Target, a bacterial UPF0102 family protein (SAMN05444682_1052): MSKSLQTGIQGEDVAVQLLKQQGYRIRCRNWRYKNLEVDVIAEEENILVFIEVKTRAHHAYGMPYEFVDAAKQAKLIRAANQYIAANRYGGEIRFDVVSILYSRENNTYNTRLIRDAFWPD

Starting antibody Fv, heavy chain (HC) and light chain (LC): VH: EVQLEESGGGLVTPGGSLRLSCAASGYDFSKFSMSWVRQTPEKRLEWVAFIRTSGSFISYPDTVKGRFTISRDDAKNTLYLQMSSLQSEDTAMYYCTRDIQRSFIYWGRGTTLTVSS VL: QAVVTQESALTTSPGETVTLTCRSSTGAIGDGQNVNWVQEKPDHLFTGLIGAFSIRAAGVPVRFSGSLIGGKAALTITGAQTEDEAIYFCALGQNRTNVFGGGTKLTVL

Backbone model:
């Protein structure tokens, strides 16, 4: 799915709402360092979570869920390492994905939270 | 205080099998990743297995893949390493470690495996 | 598959600063790689010191610090003490694996 700027902004807001409803505490959004970025950084209990938000528009034929490819995983891992060092965080970490499928015809969001979506080497 | 205690080591002939156990206490075992690391008689350290908190990700180096199986029982606070097709090169002291951010911070005292004909 | 290389032995004196290094055969070690440091004292007593190349584990004395210098990972002991006499291993995370160096025997005389 090609994102529009408007769809991406609405998707991230929906993701943050879902995360809060699931008991996450949001630390920050749109964290950046040089060419690295993380959509949402949050805590679930005592685990620091780096979250990728993927938003897609629903089409007549449906769309499969899109997983985070290896290049994006590598960037997220590098971003997490920078965040951890800068904040002197010594606890457990995790990488989650929020998948959002938006239907303009029904004006609805179908959301899926994938905890522990990948693990760095 | 975090405590890890390995057991189940012993003498095995080549081709044999053995299961190691690691009893964990002093922390919420279910919330942390774990690894097995071994020290050979030549004093080299080798990572041999990794398991995530939910068992969602498991990994092995090529040297043991297909022969070793890591598992965990969170109700018993116990980590396991099932080893089969053992070779003389598997002779080592085996340690379980609590894996924090892919770092080996807490270690047990180890259990010895000897593979000898 | 990477080969991780460390000095085989180093000697220092109490109060001196000593730096142990860790190099990868596949190239320079960068901030996107996981590097950690482990100490072995007599009778197989292992303790992790540094994770994520620079993050000191809880309870580790502040004289231990980790860094990246010139494409190598480094463990620096500022003001070495006699109890720091030990074998020090680095480990490098790559391609879903962890590879240990051969270890550096530090003698404090």
């Amino acid at each position: 799915m090609s994102k529009s700027l408007q769809t991406g902004i609405q998707g991230e807001d929906v993701a943050v709402q879902l995360l809060k409803q699931q008991g996450y505490r949001i630390r920050c959004r749109n964290w950046r360092y040089k060419n690295l970025e993380v959509d949402v950084i949050a805590e679930e209990e005592n685990i620091l979570v780096f979250i990728e938000v993927k938003t897609r528009a629903h089409h007549a034929y449906g769309m499969p869920y899109e997983f985070v490819d290896a290049a994006k995983q590598a960037k997220l891992i590098r971003a997490a390492n920078q965040y951890i060092a800068a904040n002197r965080y010594g606890g457990e970490i995790r990488f989650d994905v929020v998948s959002i499928l938006y239907s303009r015809e029904n004006n609805t969001y179908n959301t899926r939270l994938i905890r522990d979506a990948f693990w760095p080497d | 205080e975090v405590q890890l205690e390995e057991s189940g080591g012993g003498l095995v002939t080549p081709g044999g099998s053995l299961r190691l156990s690691c009893a964990a206490s002093g922390y919420d075992f279910s919330k942390f990743s774990m690894s097995w690391v071994r020290q050979t008689p030549e004093k080299r350290l080798e990572w041999v297995a990794f398991i995530r908190t939910s068992g969602s990700f498991i990994s092995y180096p090529d040297t043991v893949k297909g022969r070793f199986t890591i598992s965990r029982d969170d109700a018993k606070n116990t980590l396991y390493l099932q080893m089969s097709s053992l070779q003389s090169e598997d002779t080592a002291m085996y340690y379980c470690t609590r894996d924090i951010q892919r770092s080996f911070i807490y270690w047990g005292r180890g259990t010895t495996l000897t593979v000898s004909s | 598959q990477a080969v991780v290389t460390q000095e085989s032995a180093l000697t220092t004196s109490p109060g001196e600063t000593v730096t142990l290094t860790c190099r990868s055969s596949t190239g320079a070690i960068g901030d996107g790689q996981n590097v950690n440091w482990v100490q072995e004292k007599p009778d197989h007593l292992f303790t992790g010191l540094i994770g994520a190349f620079s993050i000191r584990a809880a309870g580790v004395p502040v004289r231990f610090s980790g860094s990246l210098i010139g494409g190598k990972a480094a463990l620096t002991i500022t003001g070495a003490q006699t109890e720091d006499e030990a074998i020090y291993f680095c480990a490098l995370g790559q391609n879903r694996t962890n590879v240990f160096g051969g270890g550096t025997k530090l003698t404090v005389l």

The site spans a helical stretch from Ala74 to Ile84, strand residues Ile47 and Ile93 to Phe95, loops at Glu45 to Asn46 and Tyr89 to Glu92, and the tail from Asp116 to Asp121. Antibody residues are marked HC or LC and numbered sequentially along each chain; unmarked residues are the target's. All structures and binding effects here are computed, and only experiments could confirm them.

Each variant is built on and compared with the template, the best design so far. The first template is the starting antibody, which the modelling cannot place reliably on the target.

With valine in place of LC Gly32 and arginine in place of LC Gln33, both in CDR-L1, the antibody is predicted to bind better. A defined pose emerges, with the valine against Ala74, Ile77 and Arg78 and the arginine against Asp121. Valine offers the helix a nonpolar surface that glycine lacks, and arginine suits the acidic tail, though their contributions cannot be separated. This variant becomes the template.

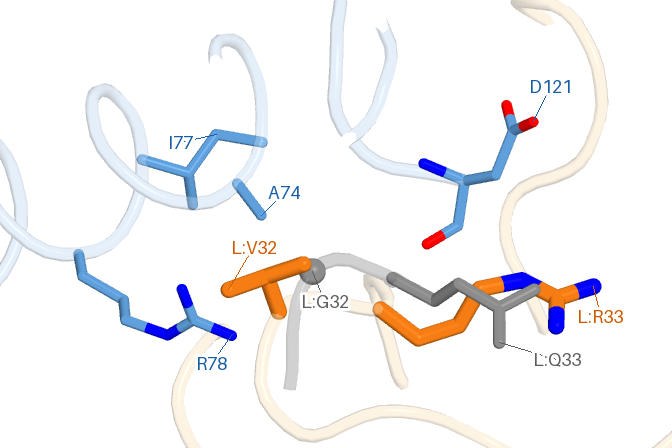
Valine at LC 32 and arginine at LC 33 near Ala74, Ile77, Arg78 and Asp121, with old side chains gray (overlaid on the new pose), new ones orange and target residues blue. Only one of the repeated predictions is pictured each time, with dashes for its possible hydrogen bonds; some don't hold up in repeat predictions, and the text doesn't count them.

Tryptophan in place of HC Phe32 and valine in place of HC Ser33, in CDR-H1, give a variant predicted to bind worse. The phenylalanine only grazes Glu92, and the tryptophan finds no lasting contact. The serine hydrogen-bonds to Glu92 through both backbone and side chain, while valine, lacking a hydroxyl, hardly reaches it. Losing those bonds is a plausible cause, and LC Arg96 also loses its bond to the Ala117 backbone.

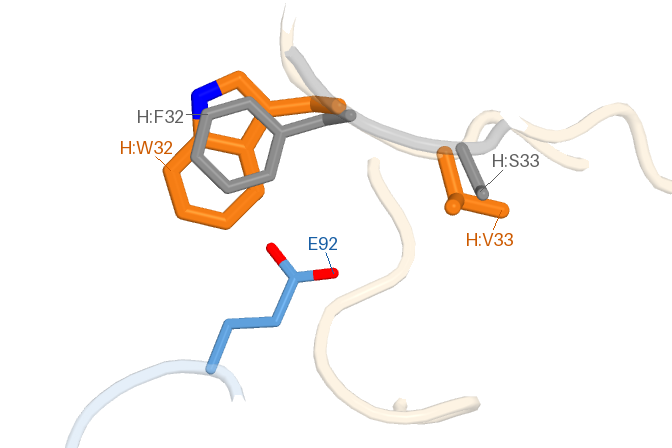
Tryptophan at HC 32 and valine at HC 33 with Glu92, the old binder overlaid on the new pose.

Arginine in place of HC Phe57, in CDR-H2, is predicted to bind about the same. A glancing contact with Asp116 becomes packing and a salt bridge, and HC Thr53 meets Glu92, but HC Gln101 leaves Ile93. A new charge pair need not pay off, perhaps because both partners must shed water to form it.

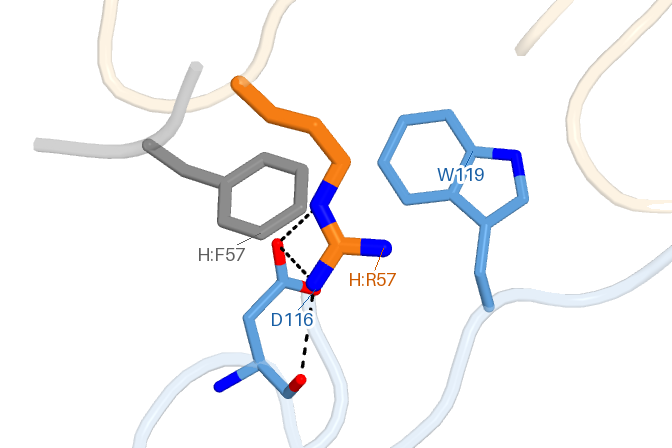
Arginine at HC 57 with Asp116 and Trp119.

A variant with tyrosine in place of LC Arg33 is predicted to bind far worse. The arginine rests against Asp121, and with tyrosine the complex has no reliable pose. This suggests that a flexible, positive side chain suits the target's acidic end better than a neutral ring.

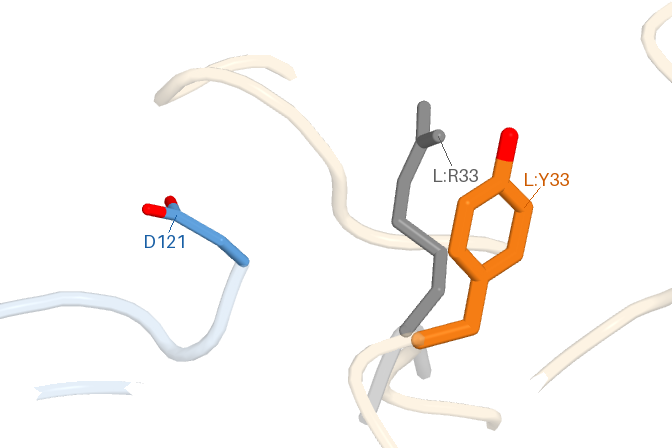
Tyrosine at LC 33 with Asp121.

Glutamate in place of HC Arg102, in CDR-H3, together with phenylalanine in place of LC Asp31, in CDR-L1, is predicted to bind far worse. In the template, the arginine lies on Trp119 and the aspartate forms a salt bridge with Arg78; the variant has no dependable placement. It both removes a charge pair and adds an acid near an acidic tail, and either could be responsible.

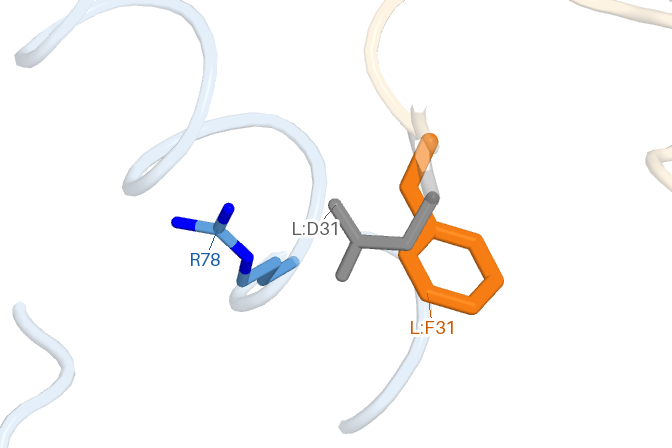
Phenylalanine at LC 31, overlaid on the earlier pose, with Arg78.

With tryptophan in place of HC Phe32 and arginine in place of LC Phe53, in CDR-L2, the antibody is predicted to bind worse. Its pose becomes uncertain. HC Phe32 only brushes Glu92, whereas LC Phe53 sits against Ile77 and Asn81, a partly nonpolar patch that may not welcome a charge. The tryptophan has now appeared in two poorer variants, however, so it may share the blame.

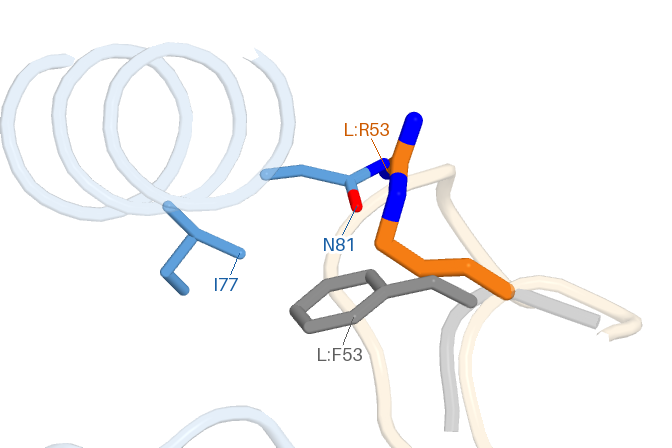
Arginine at LC 53, overlaid on the earlier pose, with Ile77 and Asn81.

Glutamine in place of HC Arg52, in CDR-H2, plus valine in place of LC Asn34, in CDR-L1, is predicted to bind about as well as the template. The arginine's salt bridges to Glu92 and Asp116 give way to a hydrogen bond with the Asp116 backbone, and the valine packs against Pro120 instead of pairing backbones with Asp121. The antibody shifts: HC Ser33 and HC Gln101 lose bonds to Glu92 and Gly91, while HC Lys31 gains a salt bridge to Glu44. The new contacts may offset the losses.

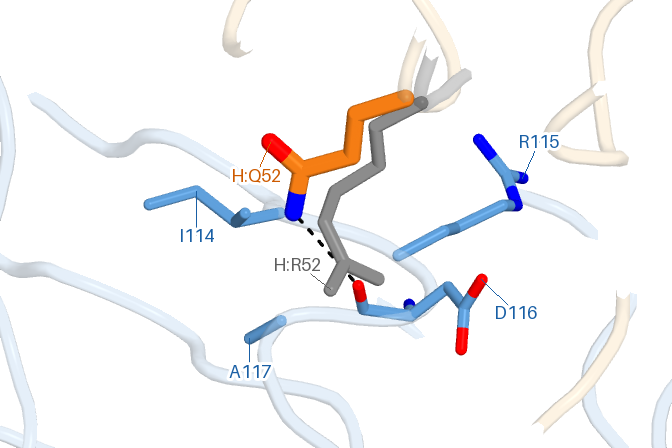
Glutamine at HC 52 with Ile114, Arg115, Asp116 and Ala117, the old binder overlaid on the new pose.

Aspartate in place of LC Asn95, in CDR-L3, leaves predicted binding essentially unchanged. Both residues bond to Asp121 through their own backbone, which may be why even a like charge nearby is tolerated.

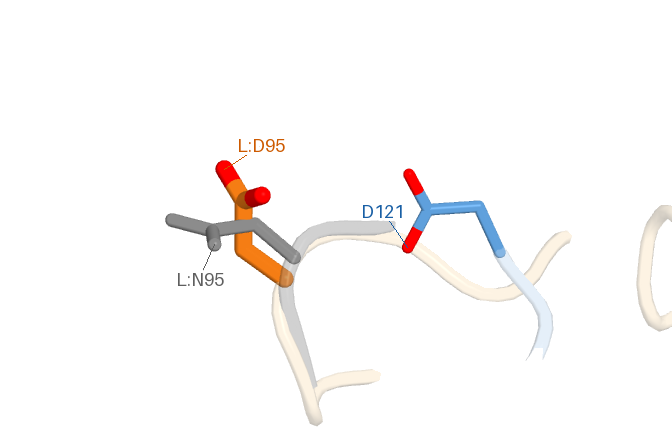
Aspartate at LC 95 with Asp121.

Tyrosine in place of LC Asp31 is predicted to bind far worse. The salt bridge to Arg78 is gone, and no clear pose remains. This time the mutation stands alone, so it supports the inference that Arg78 prefers a small acidic partner to an aromatic ring.

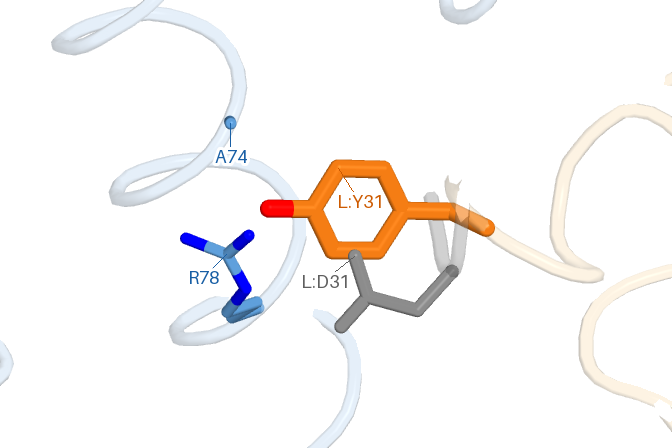
Tyrosine at LC 31, overlaid on the earlier pose, with Ala74 and Arg78.

With tryptophan in place of HC Phe57, predicted binding is about the same. The larger ring reaches Trp119, where phenylalanine only skims Asp116, and HC Arg52 gains a bond to the Ile93 backbone. With both a charge and a bigger ring making little difference, this position appears permissive.

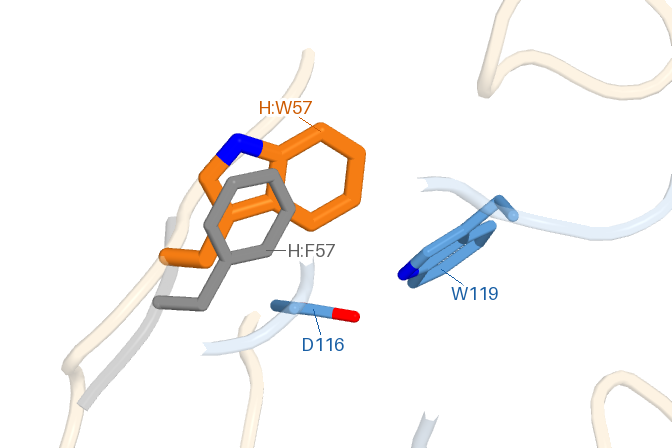
Tryptophan at HC 57 with Asp116 and Trp119.

Serine in place of HC Arg52, combined with aspartate in place of LC Asn34, is predicted to bind far worse. The model no longer settles on a pose. Serine cannot replace the salt bridges to Glu92 and Asp116, and the aspartate puts negative charge where asparagine pairs backbones with Asp121. Either change, or both, could account for the drop.

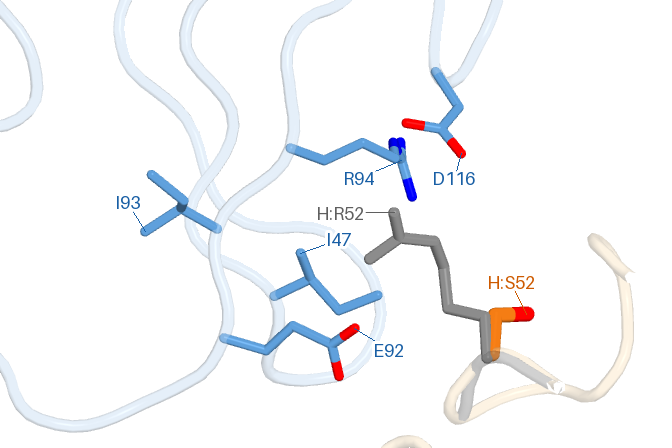
Serine at HC 52, overlaid on the earlier pose, with Ile47, Glu92, Ile93, Arg94 and Asp116.

A variant with phenylalanine in place of HC Arg102 is predicted to bind better. Both side chains lie against Trp119, but an uncharged ring probably fits that surface at a lower cost in lost water contacts. Nearby, HC Arg52 gains a bond to the Ile93 backbone, HC Gln101 leaves Ile93, the LC Arg96 backbone bonds to Asp121, and LC Asn34 switches its backbone pairing from Asp121 to Pro120. The phenylalanine joins the template.

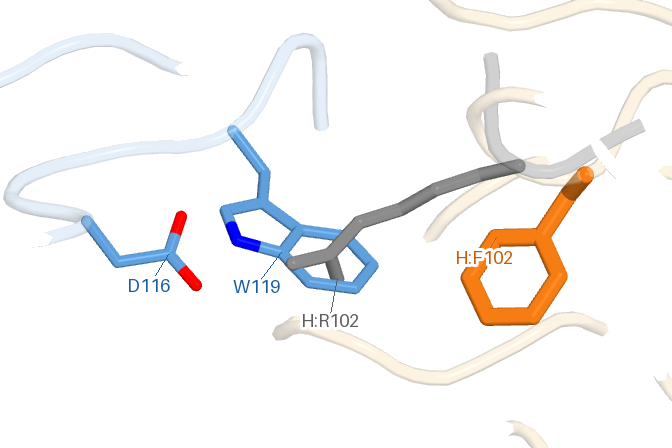
Phenylalanine at HC 102 with Asp116 and Trp119.

Tyrosine in place of HC Phe50, in CDR-H2, is predicted to bind much like the template. The ring stays on Trp119 and the added hydroxyl bonds to Glu92, but HC Arg52 loses its bond to the Ile93 backbone, in what looks like an even trade.

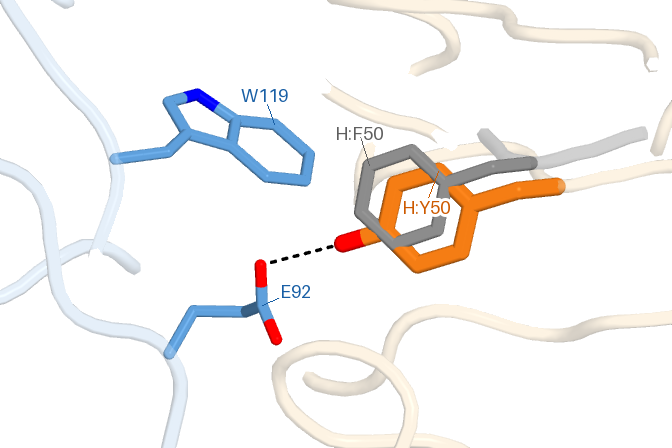
Tyrosine at HC 50 with Glu92 and Trp119.

With asparagine in place of HC Arg52, the antibody is predicted to bind far worse. Arginine engages Glu92, Asp116 and the Ile93 backbone, while the short, neutral asparagine scarcely meets Asp116. The pose moves, and HC Ser33 and LC Asn34 lose bonds to Glu92 and Pro120, despite new salt bridges from HC Lys31 to Glu44 and Glu45. Reach may matter here as well as charge, since the longer glutamine was tolerated, albeit alongside another mutation.

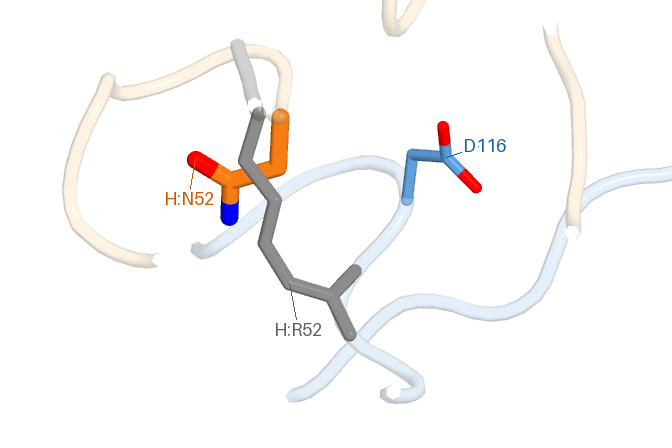
Asparagine at HC 52 with Asp116, the old binder overlaid on the new pose.

Lysine in place of LC Arg96, in CDR-L3, is predicted to bind better. It gives up arginine's salt bridge to Asp116 and bond to the Ala117 backbone, but keeps the bonds to the Asp116 backbone and Asp121 and the contact with Trp119. It also packs against Phe118, while HC Arg52 settles against Asp116. The slimmer side chain may fit the tail more snugly, and this variant becomes the template.

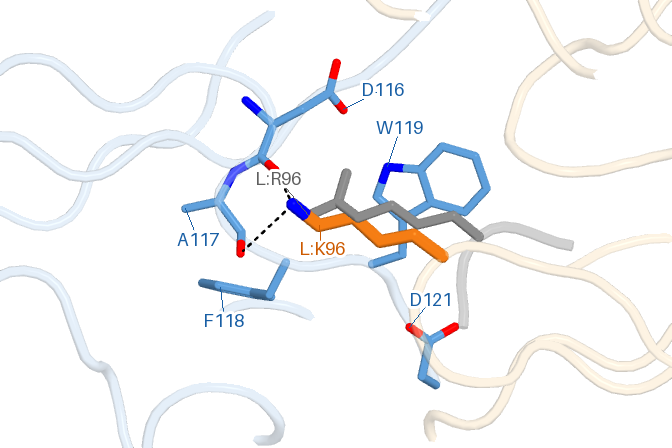
Lysine at LC 96 with Asp116, Ala117, Phe118, Trp119 and Asp121.

Phenylalanine in place of HC Gln101, in CDR-H3, gives a variant predicted to bind far worse. Glutamine hydrogen-bonds to the backbone of Tyr89 and Gly91, which the ring cannot do. Although it packs against Ile93, Trp119 and Pro120, the antibody shifts, and HC Arg52, HC Phe57 and LC Arg33 lose packing on Arg94, Asp116 and Asp121, respectively. The glutamine's bonds seem to hold the pose in register.

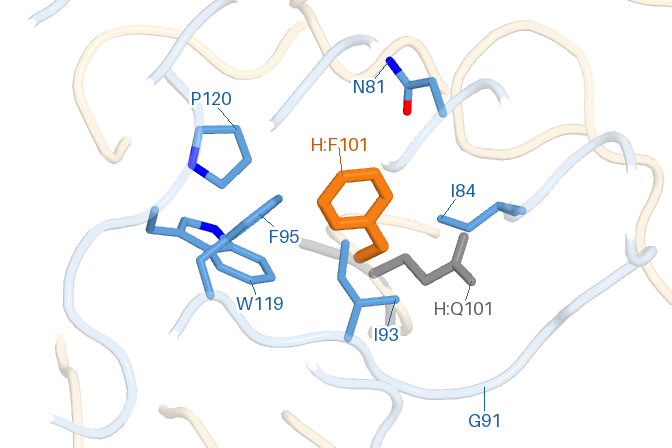
Phenylalanine at HC 101 with Asn81, Ile84, Gly91, Ile93, Phe95, Trp119 and Pro120.

Arginine in place of HC Phe50, along with proline in place of LC Asn95, is predicted to bind far worse. The arginine keeps no stable contact where the ring met Trp119. Proline, which has no backbone NH, packs against Pro120 and Asp121 without asparagine's hydrogen bond. The pose shifts, breaking the links from HC Ser33 to Glu92 and from LC Asp31 to Arg78, and neither mutation can be singled out.

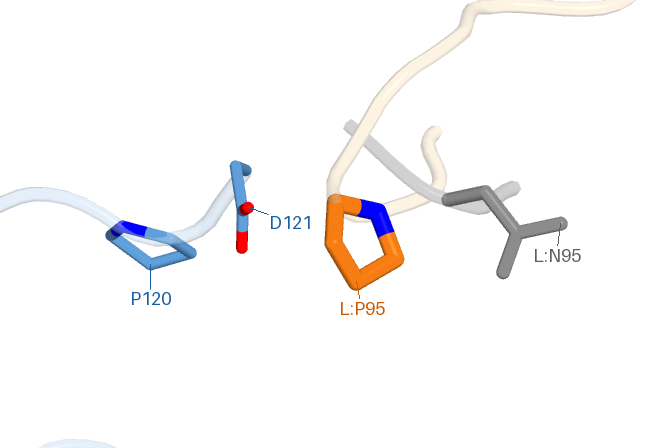
Proline at LC 95 with Pro120 and Asp121, the old binder overlaid on the new pose.

The best design overall carries LC Val32, LC Arg33, HC Phe102 and LC Lys96. It has a confidently modelled interface and is predicted to bind far better than the starting antibody.

Final design: VH: EVQLEESGGGLVTPGGSLRLSCAASGYDFSKFSMSWVRQTPEKRLEWVAFIRTSGSFISYPDTVKGRFTISRDDAKNTLYLQMSSLQSEDTAMYYCTRDIQFSFIYWGRGTTLTVSS VL: QAVVTQESALTTSPGETVTLTCRSSTGAIGDVRNVNWVQEKPDHLFTGLIGAFSIRAAGVPVRFSGSLIGGKAALTITGAQTEDEAIYFCALGQNKTNVFGGGTKLTVL

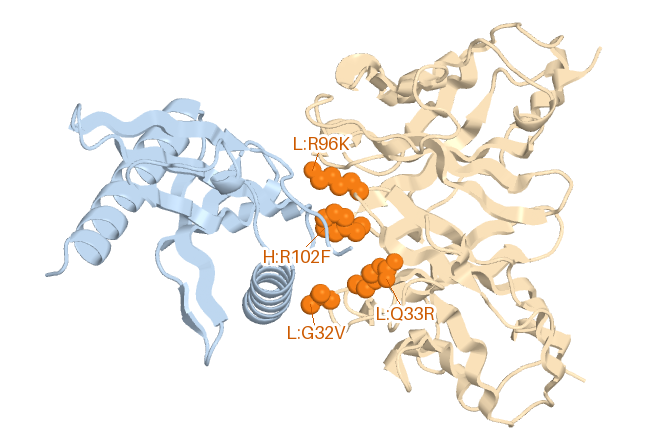
The final complex, target pale blue and antibody pale orange, with side chains that differ from the start as orange spheres.

On this target, the predictions favor nonpolar packing framed by well-placed polar contacts. Trp119 suits aromatic rings at HC 50 and HC 102, with the latter also meeting Ile93 and Pro120 in the final model. The helix takes valine at LC 32, phenylalanine at LC 53 and an acid at LC 31 to pair with Arg78. Glu92 and Asp116 are well served by a long arginine at HC 52, helped by a serine at HC 33, while glutamine at HC 101 holds the backbone of Tyr89 and Gly91. Along the tail, the preference is for arginine at LC 33, lysine at LC 96 and intact backbone bonds from LC 34 and LC 95.

HC 57 leaves room for variation, and an added salt bridge or hydrogen bond alone does not ensure a predicted gain. The changes to avoid are rings at LC 31, LC 33 or HC 101 and short side chains at HC 52. Valine at HC 33, tryptophan at HC 32, glutamate at HC 102, aspartate at LC 34, proline at LC 95 and arginine at HC 50 or LC 53 also warrant caution, though each was tried only in combination.